# Reading a minibinder interface, round by round

The target was a transcription elongation factor from Oceanospirillaceae, or possibly one domain of it.

Target sequence: MNKRDLLQHIIKQLEAVHQNAIAAAERAHSSATDKENVAENKYDTLGLEAAYLAEGQSRRVAECEEELKAFQRLLGSVKDEPEEIKIGSFVTLEDEQGVVKNIFLAVCAGGLKINYQSKEVMLVTASAPLGKALLGLGIDDEITLKHVDEDKHYQVLDCV

Starting binder sequence: QEILETKVVDGEPSYAKSENYIIYLRFNPQNILSEDSEYKLDLAKRDKDGNVSKATAEVQSYEKDGVHKGVAEAGDTKVEITQKDDVLTFKIN

Predicted starting complex, target first:
Amino acid sequence: MNKRDLLQHIIKQLEAVHQNAIAAAERAHSSATDKENVAENKYDTLGLEAAYLAEGQSRRVAECEEELKAFQRLLGSVKDEPEEIKIGSFVTLEDEQGVVKNIFLAVCAGGLKINYQSKEVMLVTASAPLGKALLGLGIDDEITLKHVDEDKHYQVLDCV
Amino acid sequence: QEILETKVVDGEPSYAKSENYIIYLRFNPQNILSEDSEYKLDLAKRDKDGNVSKATAEVQSYEKDGVHKGVAEAGDTKVEITQKDDVLTFKIN
């Protein structure tokens, strides 16, 4: 596994995400300006609903910028495979059905799925239940995650 | 309880609104709920006295019976999320 190449691929995906977030924020700001001239919509009863949406989309742009900075820092500090799983580890899991899952334990952008070398890789942060459970583990370790409706079981097949 | 729906559009934030609620689902640039990941949900809510409050919650996402789902508790409000194809449904309790 070339972790620097994987990180560069992730950064490229996040750049696309960032551009999409900017475009969405621009559209929301245009809508907020137009809605200030129309006062009789029933949704105006939440007050500044268009401004709230625009504010939320501006927060998303700022999040994407911080995500890019965080991954660029990780790219500059990533090293050879650790003996245990930490932020920056690429982890291969097997679920109880024998399905392989590829995880990158990321500083942020949890939930992003990328295709890398014909593998689907999902970013998972240490604040998510799966990421939290994986920290400090190694090959052959097993975890059980408790979800709302069911338990899920995984075994670590590989980590780098 | 109230049910809101929104259509997922790639590259767009996911939000839904009604007279009493605005929901904004963050942190999924592809707008697909993924199991074992946390997303954030922003909620603006009008109470019975007309006051507006805002809360942010983490979404606990999972898959059940081939359907992607999420649960969030934003302040005192529970939101259940179901994603089927390109439609997000928010059930507010």
């Amino acid at each position: 596994m070339n972790k620097r190449d994987l990180l560069q691929h992730i950064i490229k995906q996040l750049e696309a995400v960032h551009q999409n977030a900017i475009a969405a924020a621009e559209r929301a700001h245009s809508s907020a300006t137009d809605k200030e001239n129309v006062a009789e919509n029933k949704y105006d009863t939440l007050g500044l609903e268009a401004a709230y949406l625009a504010e939320g989309q501006s927060r998303r742009v700022a999040e994407c910028e911080e995500e890019l900075k965080a991954f660029q820092r990780l790219l500059g500090s990533v090293k050879d495979e650790p003996e245990e799983i930490k932020i920056g580890s690429f982890v291969t899991l097997e679920d109880e059905q024998g399905v392989v899952k590829n995880i990158f334990l990321a500083v942020c952008a949890g939930g992003l799925k990328i295709n890398y070398q014909s593998k689907e890789v999902m970013l998972v942060t240490a604040s998510a239940p799966l990421g939290k459970a994986l920290l400090g583990l190694g090959i052959d370790d097993e975890i059980t995650l408790k979800h709302v409706d069911e338990d899920k079981h995984y075994q670590v097949l590989d980590c780098v | 309880q109230e049910i809101l729906e929104t259509k997922v559009v790639d590259g767009e934030p996911s939000y839904a609104k009604s007279e009493n609620y605005i929901i904004y689902l963050r942190f999924n640039p592809q707008n697909i709920l993924s199991e074992d990941s946390e997303y954030k949900l922003d909620l603006a809510k009008r109470d019975k006295d007309g006051n507006v409050s805002k809360a942010t919650a983490e979404v606990q996402s999972y898959e059940k019976d081939g359907v992607h789902k999420g649960v969030a508790e934003a302040g005192d409000t529970k939101v259940e999320i179901t994603q089927k194809d390109d439609v997000l449904t928010f059930k507010i309790n």

All structures and binding outcomes described here were computed, and none was measured.

## The binder's loops and a neighbouring strand

Round 1 made three substitutions in the binder: Ser37Asp, Glu38Lys and Lys45Arg. Loop residue Ser37 had grazed target Gly111, Glu38 had brushed target Gly110, Ser127 and Ala128, and strand residue Lys45 had no lasting contact. The predicted effect was neutral, so the starting design remained the parent sequence. The variant could not be placed reliably on the target, leaving its contacts unknown.

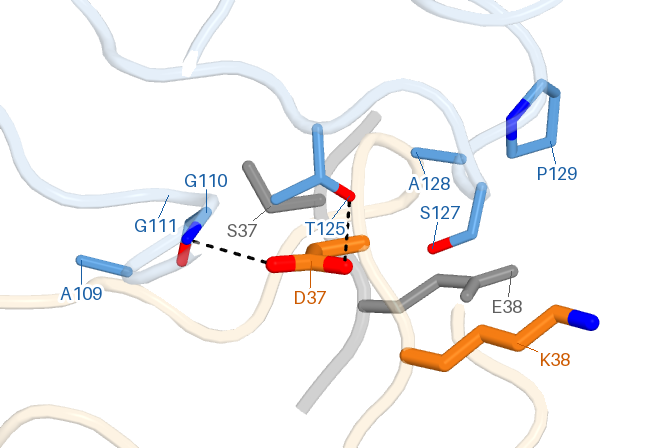
Ser37Asp and Glu38Lys near target Gly110, Gly111 and Ser127, with old side chains gray, new ones orange and target residues blue. Throughout, dashed lines are the polar contacts of just the one model drawn; the text counts only contacts that most of the models share.

In round 2, Asp36Tyr replaced a loop residue that lay against target Leu130 and hydrogen-bonded to target His147. The prediction hardly moved, and the parent sequence stayed. The ring reached target Met122, Val124 and Leu130 and hydrogen-bonded to Tyr154, so added hydrophobic packing brought no clear benefit here.

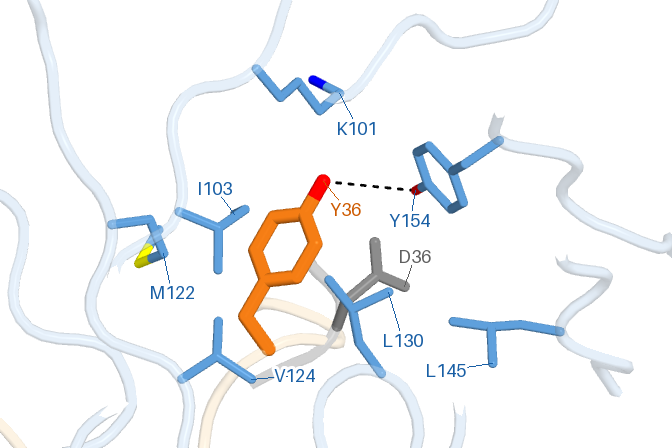
Asp36Tyr beside target Met122, Val124, Leu130 and Tyr154.

Round 3 tried Lys17Arg on the binder's second strand, where lysine formed a salt bridge with target Glu49. Its predicted effect was negligible, and it was not kept. Arginine preserved the bridge and also packed against Glu49, suggesting that either positive side chain could serve.

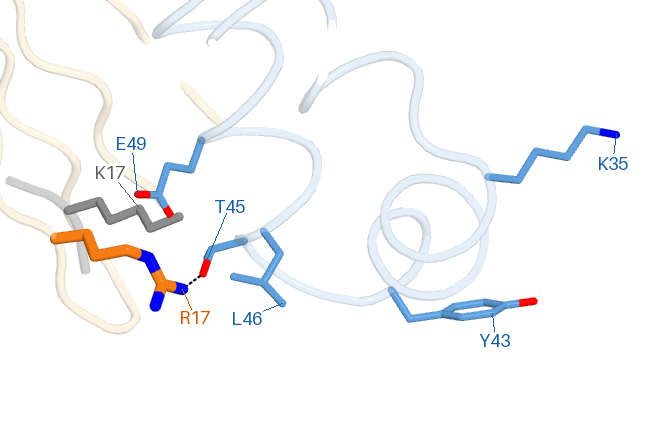
Lys17Arg near target Thr45, Leu46 and Glu49.

Round 4 introduced Asp36Lys, again replacing the aspartate that met target Leu130 and His147. The predicted effect was negative, and aspartate stayed. No dependable bound arrangement emerged, so repulsion from nearby target Lys152 is only a possible explanation.

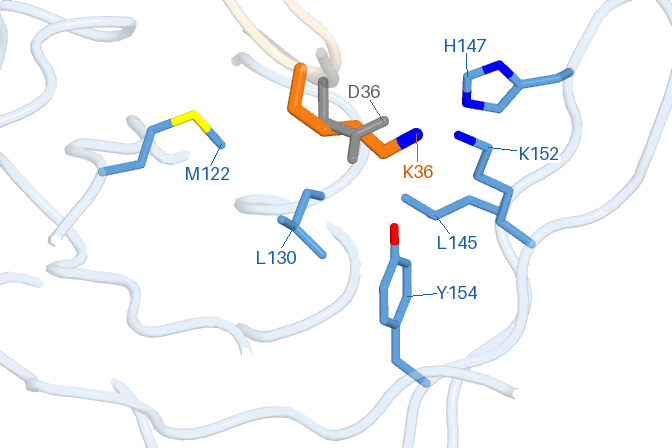
Asp36Lys near target Leu130, His147 and Lys152.

Pro29Asn, in round 5, removed a loop proline that rested on target Val17. With a neutral predicted effect, it left the parent sequence unchanged. Asparagine leaned on target Leu112 instead, apparently an even trade.

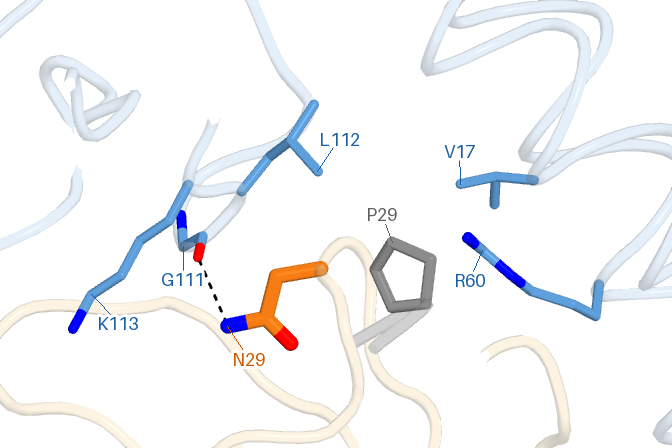
Pro29Asn with target Val17 and Leu112.

Round 6 combined the loop substitutions Asn20Leu, Phe27Asn and Gln30Met. Binder Asn20 had no regular partner, Phe27 skimmed target Arg60, and Gln30 hydrogen-bonded to the backbone of target Lys113. The prediction was essentially unchanged, and none was retained. The modelled placement was too uncertain to interpret.

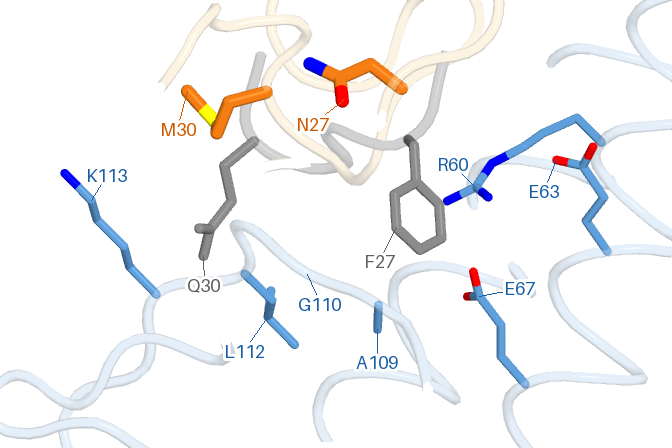
Phe27Asn and Gln30Met near target Arg60, Leu112 and Lys113.

## Around the target helix bearing Tyr52 and Gln57

Round 7 made Pro13Ile in a binder loop, where proline touched target Ala24 and Gln57. The predicted effect was positive, and this variant became the parent sequence. Isoleucine lay along target Leu53, Gly56 and Gln57, and its backbone hydrogen-bonded to Gln57. Glycine leaves room on a helix surface, which the branched side chain probably filled; replacing proline also frees a backbone NH. Nearby, binder Ile22 gained target Leu48, while binder Tyr24 exchanged target Gln57 for Tyr52 and a hydrogen bond to Arg59.

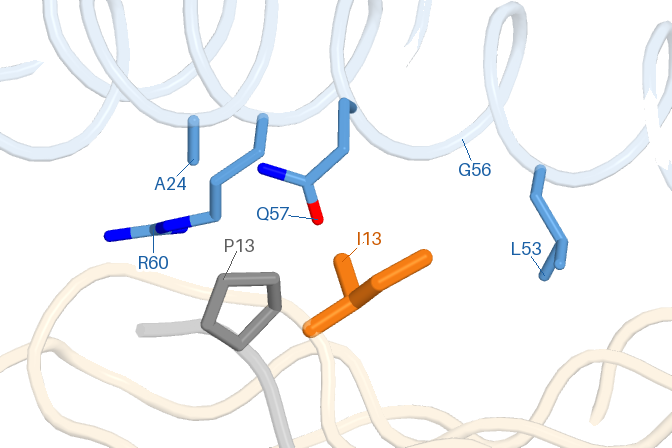
Pro13Ile beside target Leu53, Gly56 and Gln57.

Round 8 brought together Tyr24Leu, Asn28Tyr and Leu43Val. On the third strand, Tyr24 had contacted target Tyr52, Gly56 and Arg59. Loop residue Asn28 had grazed target Leu112, and the backbone of Leu43 had hydrogen-bonded to target Tyr52. Together they had a positive predicted effect and entered the parent sequence. Leu24 kept only the Tyr52 contact, Val43 preserved the backbone bond, and Tyr28 met target Arg60 and Ala109 while hydrogen-bonding to Glu67. This round could not show which substitution helped.

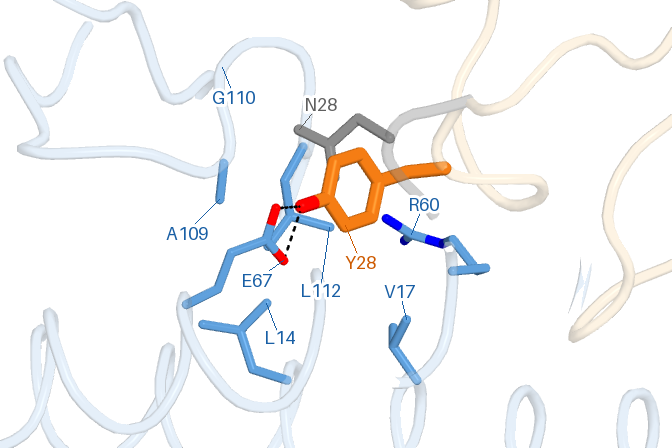
Asn28Tyr among target Arg60, Glu67 and Ala109.

In round 9 came Gln30Arg, Gly50Asn and Asn51Asp. Binder Gln30 now rested on target Leu112, while the other two, on the fifth strand, had no persistent contacts. The set was negative in predicted effect and was dropped. Arg30 hydrogen-bonded to the backbone of target Lys113, and binder Tyr15 lost its hydrogen bond to target Glu49. The contacts offered no clear cause; replacing a glycine might have strained the binder itself.

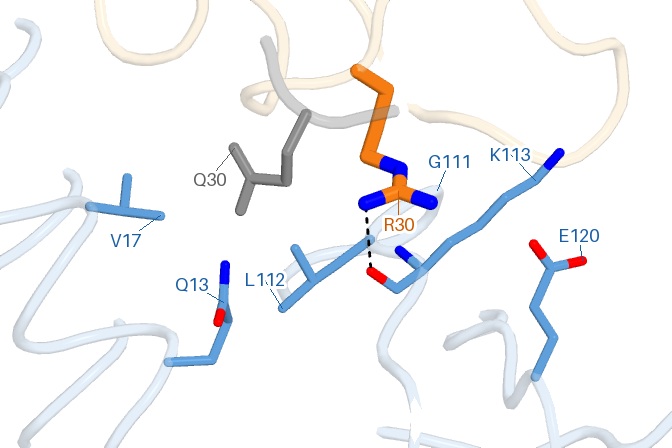
Gln30Arg near target Leu112 and Lys113.

Round 10 tested Thr6Val, Ile13Pro and Glu35Val. Thr6, on the first strand, had no stable contact, Ile13 lay on target Gly56 and Gln57, and loop residue Glu35 formed a salt bridge with target Lys152. The predicted effect was negative, so the parent sequence stood. Proline touched only Gln57, Val35 exchanged the bridge for packing on target His147, and binder Leu24 left target Tyr52. Round 7 makes proline a likely contributor, though the lost charge pair may also have mattered.

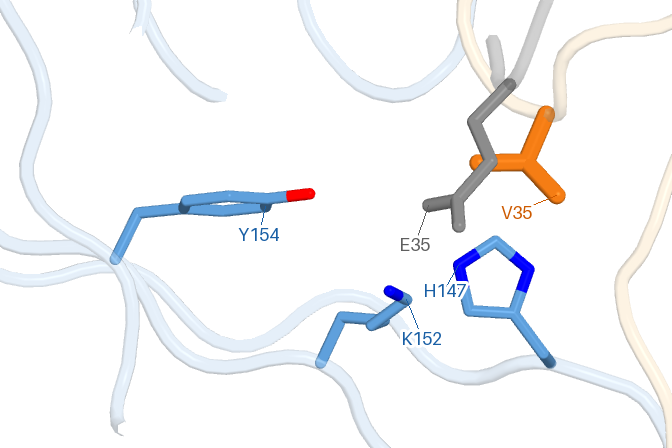
Glu35Val beside target His147, Lys152 and Tyr154.

Ile22Val, in round 11, shortened a third-strand side chain that sat against target Glu49 and Tyr52. It made no appreciable difference to the prediction, and isoleucine stayed. Valine held both contacts and added target Leu46, so the missing carbon seemed dispensable.

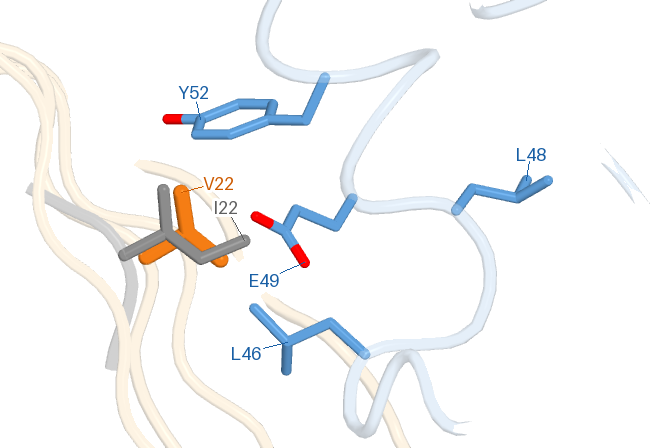
Ile22Val with target Leu46, Glu49 and Tyr52.

## The binder's sheet and its flanking loops

Round 12 combined Tyr15Leu, Tyr28Phe and Ser37Thr. On the second strand, Tyr15 had packed against target Glu49 and Leu53 and hydrogen-bonded to Glu49. Tyr28 had engaged target Arg60, Ala109 and Glu67, and Ser37 had skimmed target Gly111. A negative predicted effect ruled the set out. Leu15 kept the packing, Phe28 retained only Arg60, and Thr37 settled on Gly111. Both tyrosine hydrogen bonds vanished, as did the salt bridge from binder Lys54 to target Glu55, but no single loss could be blamed.

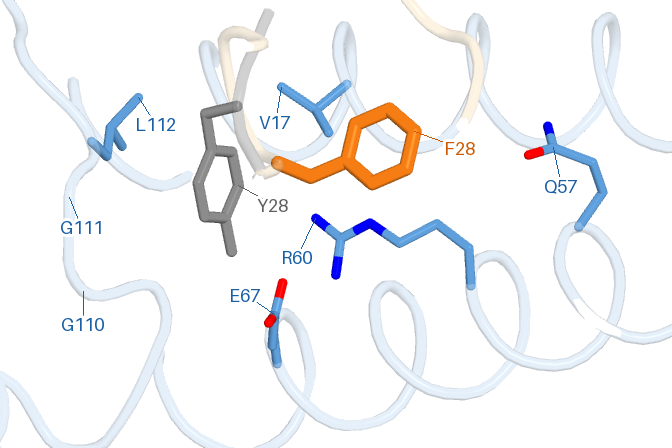
Tyr28Phe near target Arg60 and Glu67.

Round 13 made Tyr15Asn, Phe27Gly and Asp36Tyr. Tyr15 had met target Glu49 and Leu53, Phe27 had lightly touched target Arg60, and Asp36 had rested on target Leu130. The predicted effect was positive, giving a new parent sequence. Asn15 kept only Leu53, so the hydrogen bond to Glu49 was apparently expendable, and Gly27 remained marginal. Tyr36 covered target Ile103, Met122, Val124 and Leu130 and formed a backbone-to-backbone hydrogen bond with Gly111. An aromatic ring suits that hydrophobic patch, but Asp36Tyr alone had been neutral, so the gain may have depended on its companions or on earlier substitutions.

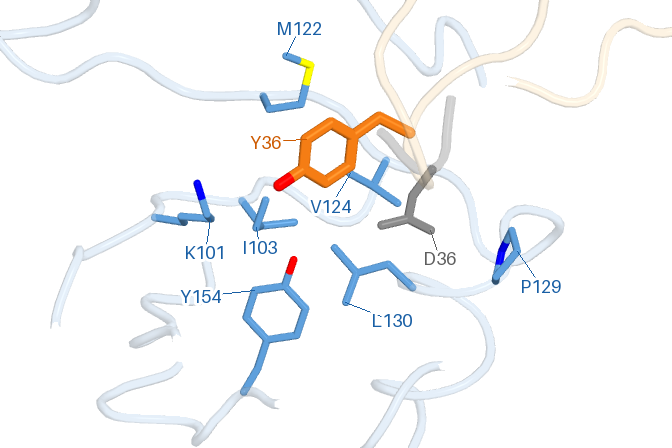
Asp36Tyr among target Ile103, Met122, Val124 and Leu130.

In round 14, Asp42Leu replaced a fourth-strand residue that touched target Tyr52 and formed a salt bridge with target Arg59. The effect was predicted to be negative, and aspartate was retained. Leucine found no consistent partner. Binder Val43 also lost its bond to Tyr52, and binder Glu35 and Glu38 parted from target Lys152 and Thr125, respectively. New backbone hydrogen bonds from binder residues 10, 11 and 13 did not compensate, suggesting that the charge pair helped position the sheet.

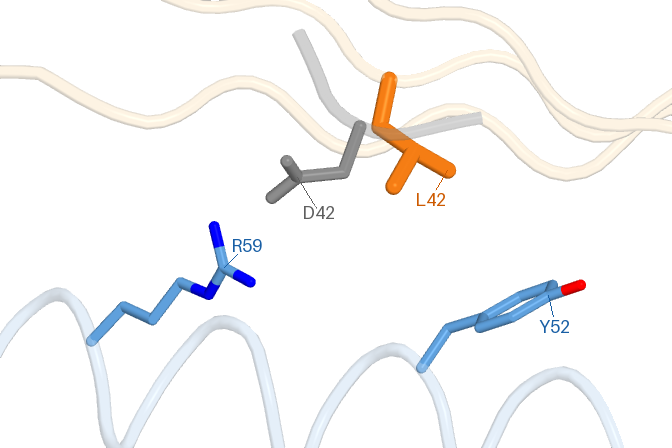
Asp42Leu beside target Tyr52 and Arg59.

Round 15 tried Gly11Leu, Lys17His and Ile22Leu. Loop residue Gly11 had brushed target Asn20 and Ala24, Lys17 had paired with target Glu49, and Ile22 had spanned target Leu48, Glu49 and Tyr52. The predicted effect was strongly negative, and the parent sequence was kept. Leu11 reached Asn20, but His17 touched Glu49 without a salt bridge, and Leu22 held only Tyr52. Binder Ile13, Leu24 and Arg26 also lost packing along the helix. Mostly uncharged histidine, altered branching at position 22 and added bulk at position 11 could each have contributed.

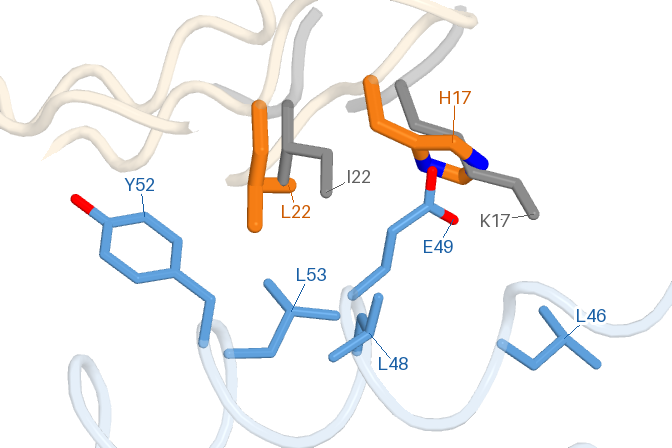
Ile22Leu and Lys17His near target Leu48, Glu49 and Tyr52.

Round 16 made Tyr28Asn, removing a ring that contacted target Val17, Arg60, Ala109, Gly111 and Leu112 and hydrogen-bonded to Glu67. Its predicted effect was positive, and it was carried forward. Asparagine touched only Val17, but binder Ile13 regained its backbone bond to target Gln57, Arg26 packed against target Glu63, and Glu38 hydrogen-bonded to the backbone of target Gly110. The smaller residue perhaps let the surrounding loops settle. In hindsight, the gain in round 8 may have come from Tyr24Leu or Leu43Val, although the background had since changed.

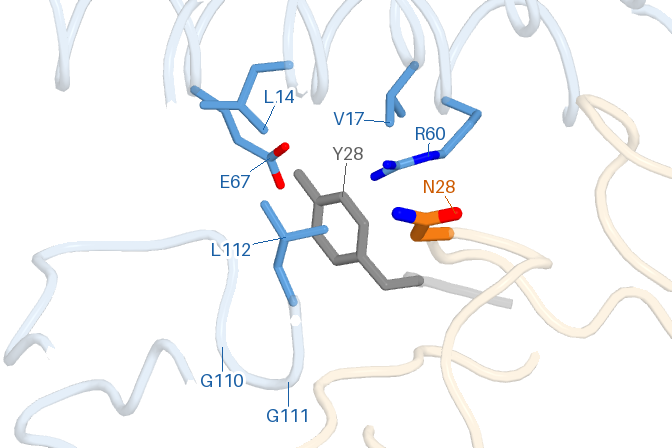
Tyr28Asn near target Val17, Arg60 and Glu67.

## What the target wants from a binder

The round 16 variant was the best of the series, with predicted binding far better than that of the start. It carried Pro13Ile, Tyr15Asn, Tyr24Leu, Phe27Gly, Asp36Tyr and Leu43Val, and its interface was modelled with confidence.

Final binder sequence: QEILETKVVDGEISNAKSENYIILLRGNPQNILSEYSEYKLDVAKRDKDGNVSKATAEVQSYEKDGVHKGVAEAGDTKVEITQKDDVLTFKIN

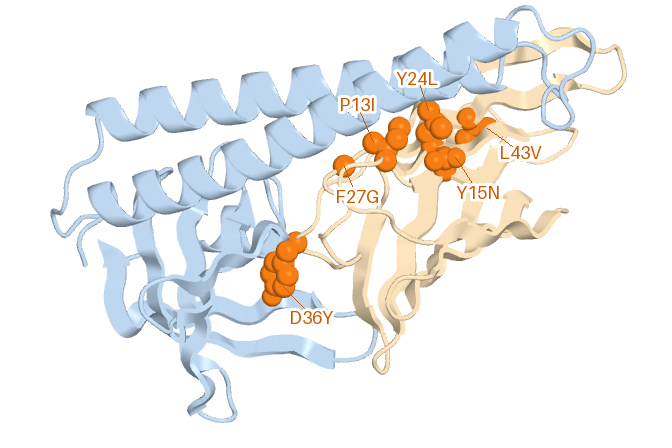
The final complex, with the target pale blue, the binder pale orange and side chains that differ from the start as orange spheres.

The predictions favor aliphatic side chains along the target helix around Tyr52, Leu53 and Gly56: isoleucine at binder position 13, isoleucine or valine at 22 and, less certainly, leucine at 24. Around these they favor complementary charges, with lysine or arginine at 17 facing target Glu49 and aspartate at 42 facing target Arg59. Binder Glu12, Arg26, Glu35 and Lys64 also paired with target Arg27, Glu63, Lys152 and Asp149, respectively, though none was tested alone.

In the binder's loops, tyrosine at 36 fits the hydrophobic patch around target Leu130, without a demonstrated benefit of its own, and asparagine is preferred to tyrosine at 28 despite touching less. The predictions disfavor proline at 13, lysine at 36 and leucine at 42, and they strongly disfavor combining leucines at 11 and 22 with histidine at 17.